Scientist: A tyrosine flanked by charged and polar residues marks a helix of our target, an EthD domain-containing protein from Actinomycetes. The target sequence is: MSYKIVAFLAKREGLSMEDFVDYYENRHVPLVLGLPETPNSYVRNYIEPSGDDIEFDVISELRFDDEGAYKRWIAAMFAPNSGIPEDEDQFLDRRRTRSHVVRECPISSVQ

The binder, a nanobody numbered sequentially along its chain, starts as: QVQLQESGGGLVQPGGSLRLSCAASGTTVSKTWMGWYRQAPGKERELVASITKRGSALYAESVEGRFTISRDNVKNTLYLQMNSLKPEDTAMYYCRDIFTDSWGQGTQVTVSS

Predicted structure:
Amino acid sequence: MSYKIVAFLAKREGLSMEDFVDYYENRHVPLVLGLPETPNSYVRNYIEPSGDDIEFDVISELRFDDEGAYKRWIAAMFAPNSGIPEDEDQFLDRRRTRSHVVRECPISSVQ
Amino acid sequence: QVQLQESGGGLVQPGGSLRLSCAASGTTVSKTWMGWYRQAPGKERELVASITKRGSALYAESVEGRFTISRDNVKNTLYLQMNSLKPEDTAMYYCRDIFTDSWGQGTQVTVSS
């Protein structure tokens, strides 16, 4: 059984989508994965252009073994000297960032 | 090893201009995100400007329109052109290779009458 988080992230004003993806994939993700606690799965779903006003640019999914692992990861992410909040300011509009613990309901296999 | 050496700081009167330089080795300024940061006495270090791999520039609100970040890929050097300087721009200025988290030693800028 896994513990799942879904995060809705908006890019910092003034960045192209290409620069946003470059930073997230090549700087931010390695920084997060260098912490003492890491997710088992970390998937970034970049939202395709639709022509409509889009509130978020990427929906990121993270999985942990259990709630305890998630809580230890949160503590590492937001520790005073982690560098993560400052790194997020480089490429995110943190005012528009939202995250939620979710209950995943997949389609059950038929016998 | 990434090495960054800032220069060009000094004492200048309000309204004056300075150009800071950051000579880089062990990294290529066009293959990373580069930034200028500053730290005033008693304050936290803050981002002033950054430049992306593609050459797009981002600025803090307090310097927008007055400062320009640029680079010379042949000389492997980052620049900060600072115009219309104000006393509140007084700080130690640092060059950073953001992706490797590498910092220079800093150059002092002092804006005083």

Colleague: That tyrosine is the target's Tyr23, near Asp19, Asp22, Asn26 and Arg27. Every structure and binding verdict here is a prediction from a modelled interface, not a measurement.

Scientist: The first variant is Ser50Arg + Ile98Met + Phe99Glu. Ser50 in CDR2 grazes the target's Gln90. In CDR3, Ile98 rests on Tyr23, Phe99 lies across Asp22, Tyr23, Asn26 and Arg27, and both make backbone hydrogen bonds to Arg27. Does it retain, exceed or fall short of the starting sequence's predicted binding?

Colleague: It falls far short, with no reliable pose. Trading a ring for an acid beside the target's Asp22 may be costly, but the changes are inseparable.

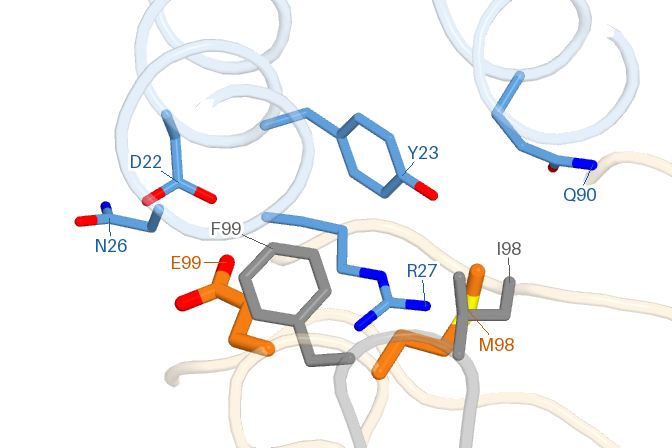
Phe99Glu and Ile98Met near the target's Tyr23 and Arg27, with old side chains gray, new ones orange and target residues blue. Throughout, dashed lines are the polar contacts of just the one model drawn; the discussion ignores those that don't recur across predictions.

Scientist: In Trp33Leu + Phe99Thr, CDR1's Trp33 starts out covering the target's Leu15, Asp19 and Tyr23 and hydrogen-bonding to Asp22. How does it fare against the parent sequence, our best so far?

Colleague: Far worse in the prediction, which finds no convincing placement. Smaller side chains probably cannot cover the helix as those rings do.

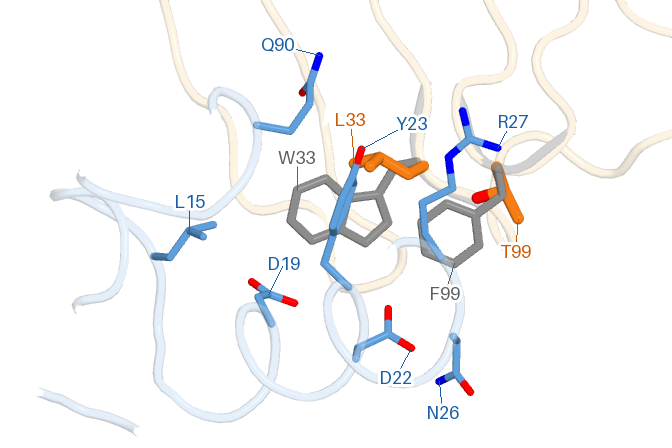
Phe99Thr and Trp33Leu overlaid on the parent's pose, near the target's Leu15, Asp22 and Tyr23.

Scientist: Arg96Gln + Phe99Tyr removes a CDR3 charge near the target's like-charged Arg27 and adds a hydroxyl to the ring on the helix. Helps, hurts or neutral?

Colleague: It is predicted to hurt badly. Both changes look mild, but no dependable pose emerges, so contacts cannot explain it.

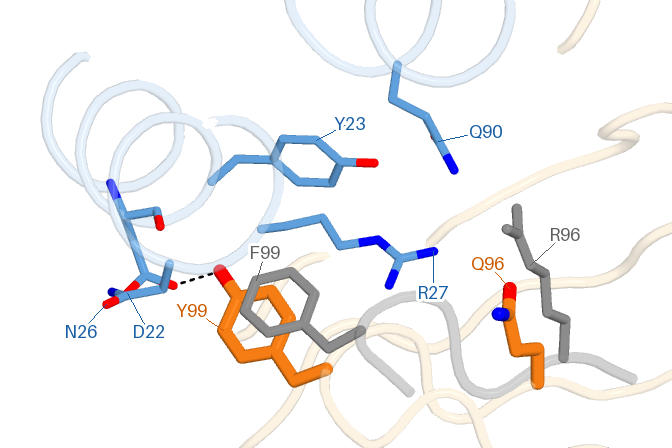
Phe99Tyr and Arg96Gln with the target's Asp22, Tyr23 and Arg27.

Scientist: Take Ser56Asn + Ala57Leu + Phe99Trp. In CDR2, Ser56 brushes the target's Asp19 and Ala57 has no steady partner. A better binder or a worse one?

Colleague: A much worse one, as computed, with no settled pose. Tryptophan may fit poorly in Phe99's place, though the CDR2 changes could also matter.

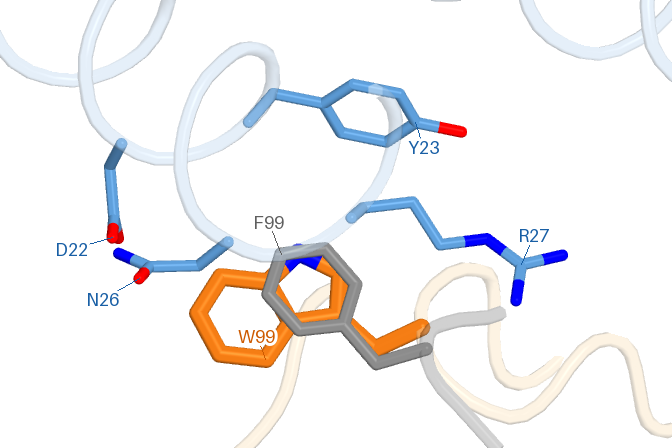
Phe99Trp beside the target's Asp22, Tyr23, Asn26 and Arg27.

Scientist: Ala57Leu + Phe99Met alters that same idle alanine and helix-covering ring. Does it match, beat or trail the parent?

Colleague: It trails in predicted binding. Met99 reaches the same target residues and Leu57 stays idle, but the binder's Lys53 stops packing on Asp22, and Leu58 on Leu15. A flexible chain may seat the nanobody less firmly than a flat ring.

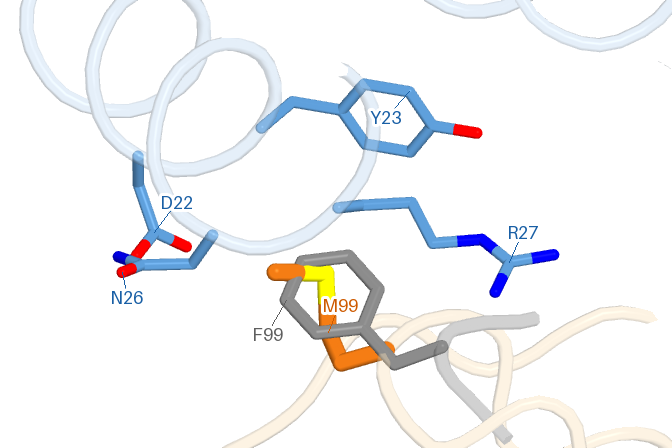
Phe99Met against the target's Asp22, Tyr23, Asn26 and Arg27.

Scientist: Ser56Arg + Ile98Leu changes the serine skimming the target's Asp19 and the isoleucine on Tyr23. How does it fare?

Colleague: Far worse, by prediction. Arginine near an aspartate sounds attractive and leucine is a close substitute, yet the pose is too uncertain to show what goes amiss.

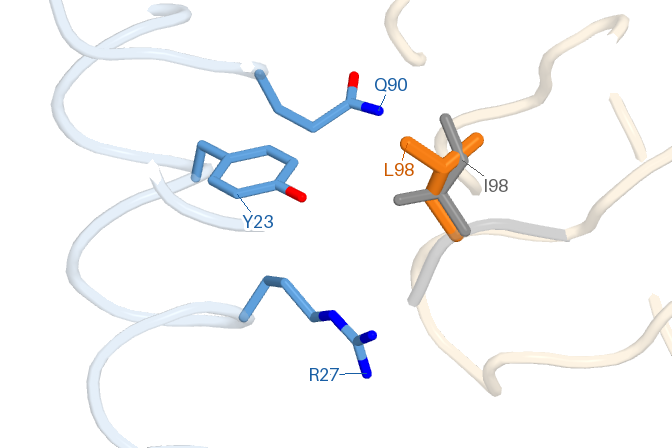
Ile98Leu overlaid on the parent's pose, near the target's Tyr23, Arg27 and Gln90.

Scientist: Leu58Tyr + Phe99Glu changes the ring on the helix and a CDR2 leucine resting on the target's loop at Gly14 and Leu15. Does that help or hurt?

Colleague: It hurts greatly in the model, leaving no credible pose. Glu99 again accompanies a large loss, so Tyr58 is hard to judge.

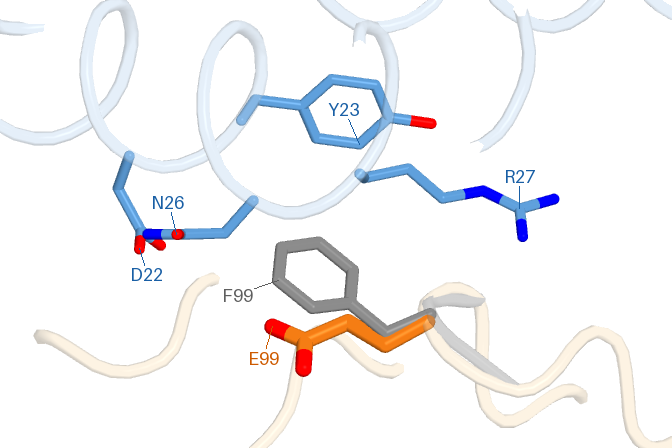
Phe99Glu overlaid on the parent's pose, beside the target's Asp22, Tyr23 and Arg27.

Scientist: In Arg96Ala + Asp101Tyr, both old CDR3 residues sit near the target's Arg27, the aspartate only just touching. Better or worse?

Colleague: A far worse predicted binder, without a clear pose. Removing an acid near Arg27 may sacrifice a useful attraction.

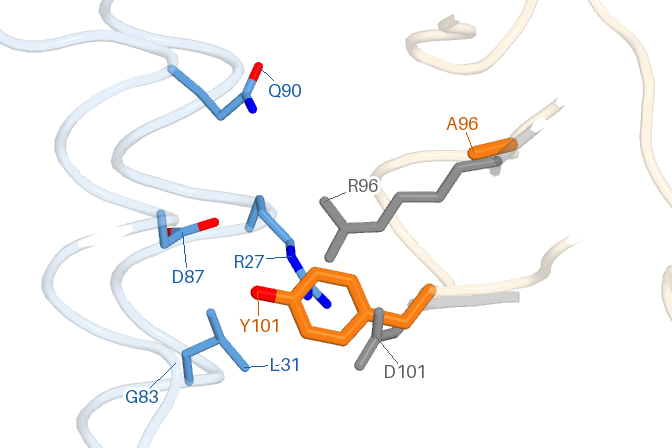
Asp101Tyr and Arg96Ala with the target's Arg27, Asp87 and Gln90.

Scientist: Leu58Arg + Ile98Tyr replaces the leucine on the target's Gly14 and Leu15 and the isoleucine on Tyr23. Does it retain, exceed or fall short of the parent's binding?

Colleague: It is predicted to exceed it, and becomes the parent sequence. Tyr98 keeps the Tyr23 contact and backbone bond to Arg27, and adds packing and a hydrogen bond with the target's Gln90. Arg58 also bonds to Gln90 and lies against Arg12 despite their like charges. The binder's framework Tyr37 switches from Gln90 to Glu86, which also forms a salt bridge with Arg96, while Phe99 loses its backbone bond. Longer side chains with polar tips probably engage the Gln90 side better, though the credit is shared.

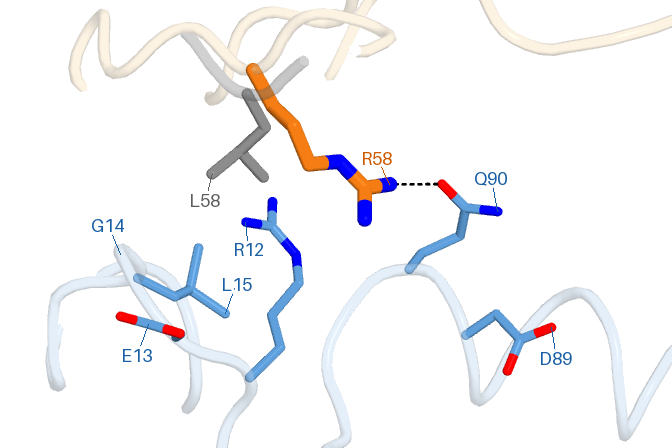
Leu58Arg among the target's Arg12, Leu15, Asp89 and Gln90.

Scientist: Next is Ser50Leu + Lys53Gly. Ser50 now has no steady contact, while CDR2's Lys53 packs against the target's Asp22 in a salt bridge. How does it fare?

Colleague: Far worse in the model, with no trustworthy pose. The lost bridge or extra bulk at 50 could be responsible; this variant cannot say which.

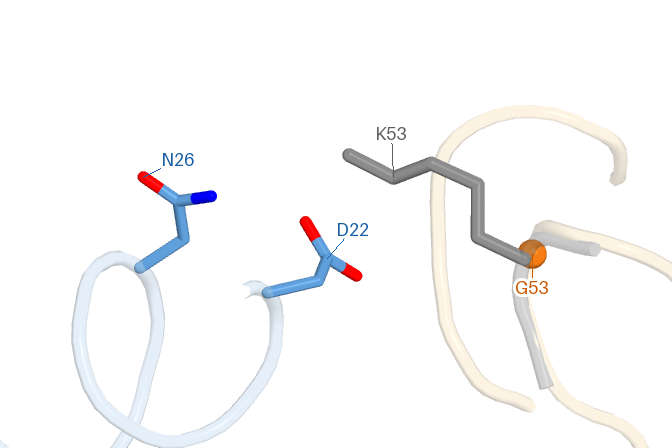
Lys53Gly overlaid on the parent's pose, near the target's Asp22 and Asn26.

Scientist: Consider Arg54Tyr + Arg96Lys + Phe99Tyr. CDR2's Arg54 lies on the target's Glu18 and Asp19, Arg96 pairs with Glu86, and Phe99 still covers the helix. Helpful, harmful or neutral?

Colleague: Harmful, as predicted. Tyr54 keeps the packing and adds a backbone bond to Asp19, and Tyr99 hydrogen-bonds to Asp22 and Tyr23's backbone. But Lys96 has no steady partner, and the binder's Trp33 and Tyr37 lose their bonds to Asp22 and Glu86. The new bonds may merely displace old ones.

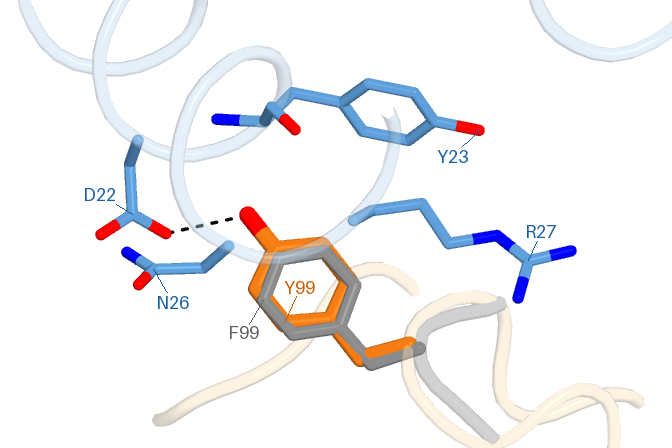
Phe99Tyr against the target's Asp22, Tyr23, Asn26 and Arg27.

Scientist: Arg54Thr + Phe99Thr shortens the side chains on the target's Glu18 and Asp19 and around Tyr23. A better binder or a worse one?

Colleague: A worse one, the model says. Thr54 keeps its packing and hydrogen-bonds to Asp19, but Thr99 only grazes Arg27. The uncovered helix probably outweighs that gain, and losing a positive charge beside acids may add to it.

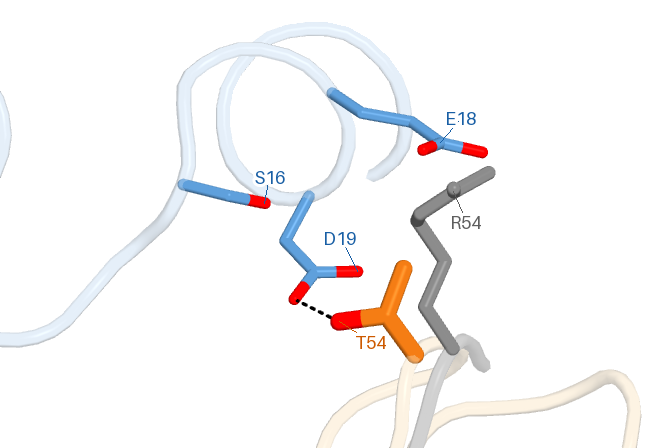
Arg54Thr beside the target's Ser16, Glu18 and Asp19.

Scientist: In Ser56Thr + Asp101Thr, the serine lightly touches the target's Gly14 and Asp19, and the aspartate now forms a salt bridge with Arg27. Does it keep, surpass or fall below the parent's binding?

Colleague: It is expected to fall far below, with no firm pose. Neutral threonine cannot form that bridge, a plausible cause, although Thr56 may contribute.

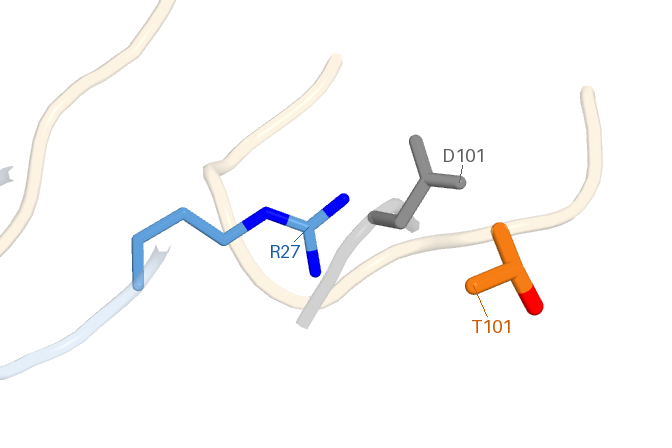
Asp101Thr overlaid on the parent's pose, beside the target's Arg27.

Scientist: Arg58Leu + Tyr98Ile + Phe99Tyr reverts the residues reaching the target's Gln90 and alters the ring on the helix. How does it fare?

Colleague: Far worse, as computed. Leu58 returns to Gly14 and Leu15, Ile98 keeps Tyr23, and neither holds Gln90. The bonds to Glu86 vanish too. Tyr99 hydrogen-bonds to Asp22 but no longer packs on it or Asn26, while Trp33 loses its Asp22 bond. The hydroxyl apparently cannot make up for the reversions.

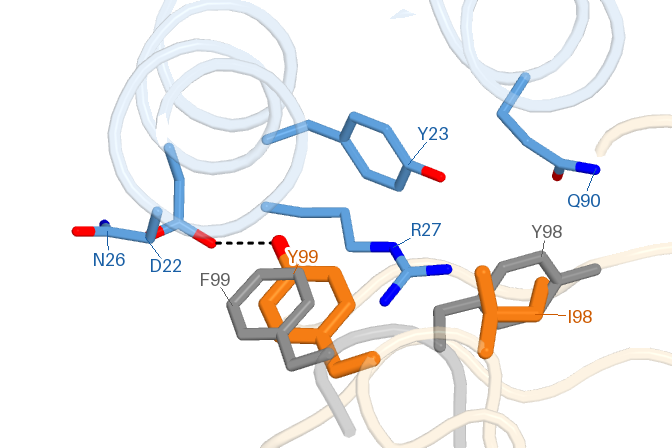
Phe99Tyr and Tyr98Ile with the target's Asp22, Tyr23, Arg27 and Gln90.

Scientist: Lys53Gly + Tyr59His + Arg96Met changes the lysine paired with the target's Asp22, a CDR2 tyrosine with no steady contact, and the arginine near Glu86 and Arg27. Does it help, hurt or do neither?

Colleague: It is predicted to help, and becomes the parent sequence. Gly53 just brushes Asp19, Met96 skims Arg27, and His59 has no steady partner. Trp33 gains packing on Gln90, yet both salt bridges go, as do hydrogen bonds from Trp33, Tyr37 and Arg58. Contacts explain this poorly. Relieving repulsion with Arg27 might contribute, but glutamine and alanine at 96 were in losing variants, so neutrality alone is not enough. Lys53's bridge is evidently dispensable here, casting suspicion on the earlier Ser50Leu.

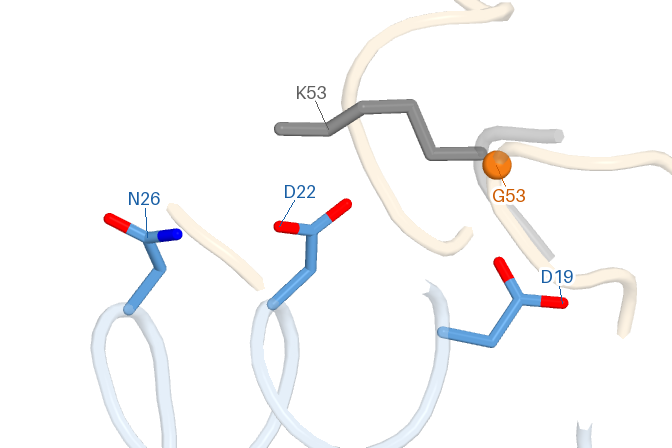
Lys53Gly near the target's Asp19, Asp22 and Asn26.

Scientist: Tyr98Leu + Phe99Thr replaces the ring touching the target's Tyr23, Arg27 and Gln90, and its neighbor on the helix. Better or worse?

Colleague: A far worse predicted binder, with no stable placement. Losing both rings probably strips away much of CDR3's contact surface.

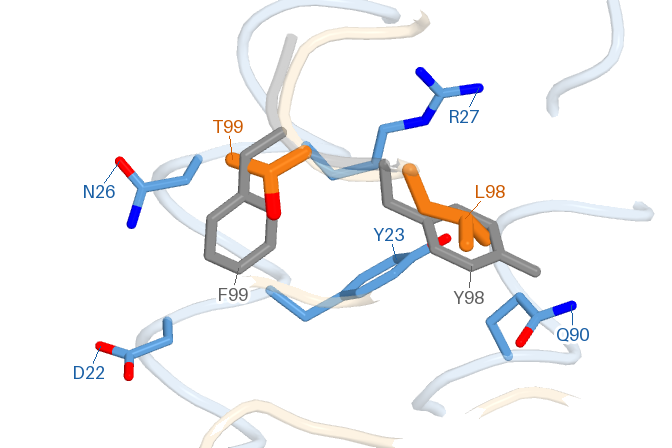
Phe99Thr and Tyr98Leu overlaid on the parent's pose, near the target's Tyr23, Arg27 and Gln90.

Scientist: Which sequence is best overall?

Colleague: The one carrying Lys53Gly + Leu58Arg + Tyr59His + Arg96Met + Ile98Tyr. Its predicted binding is far better than the start's, with moderate confidence in the interface: QVQLQESGGGLVQPGGSLRLSCAASGTTVSKTWMGWYRQAPGKERELVASITGRGSARHAESVEGRFTISRDNVKNTLYLQMNSLKPEDTAMYYCMDYFTDSWGQGTQVTVSS

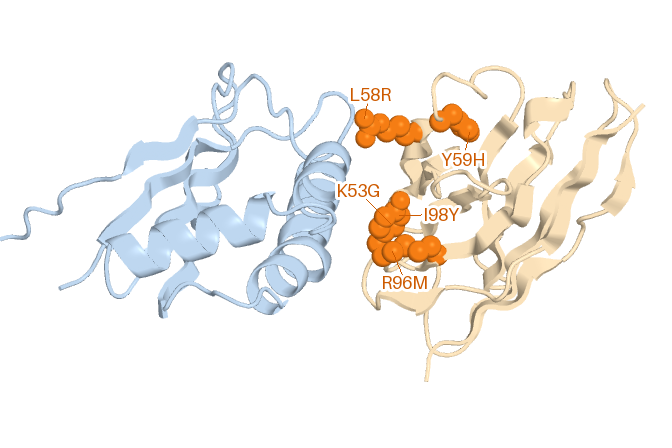
The final complex, with the target pale blue, the binder pale orange and side chains that differ from the start as orange spheres.

Scientist: What does this target want from a binder?

Colleague: The predictions favor aromatic rings around its Tyr23: the binder's Trp33 spanning Leu15 to Gln90, Tyr98 reaching Arg27 and Gln90, and Phe99 lying along the helix. Around them, they favor polar Thr52 hydrogen-bonding to Asp19, long Arg54 over Glu18 and Asp19, Arg58 bonding to Asp89's backbone, and acidic Asp101 paired with Arg27. Glycine at 53, histidine at 59 and methionine at 96 are favored as a set.

They disfavor replacing Phe99, even with another aromatic, removing the acid at 101, or enlarging Ser50 or Ser56, although each of those changes came with others. Above all, they favor keeping the helix covered by rings over collecting extra hydrogen bonds and salt bridges.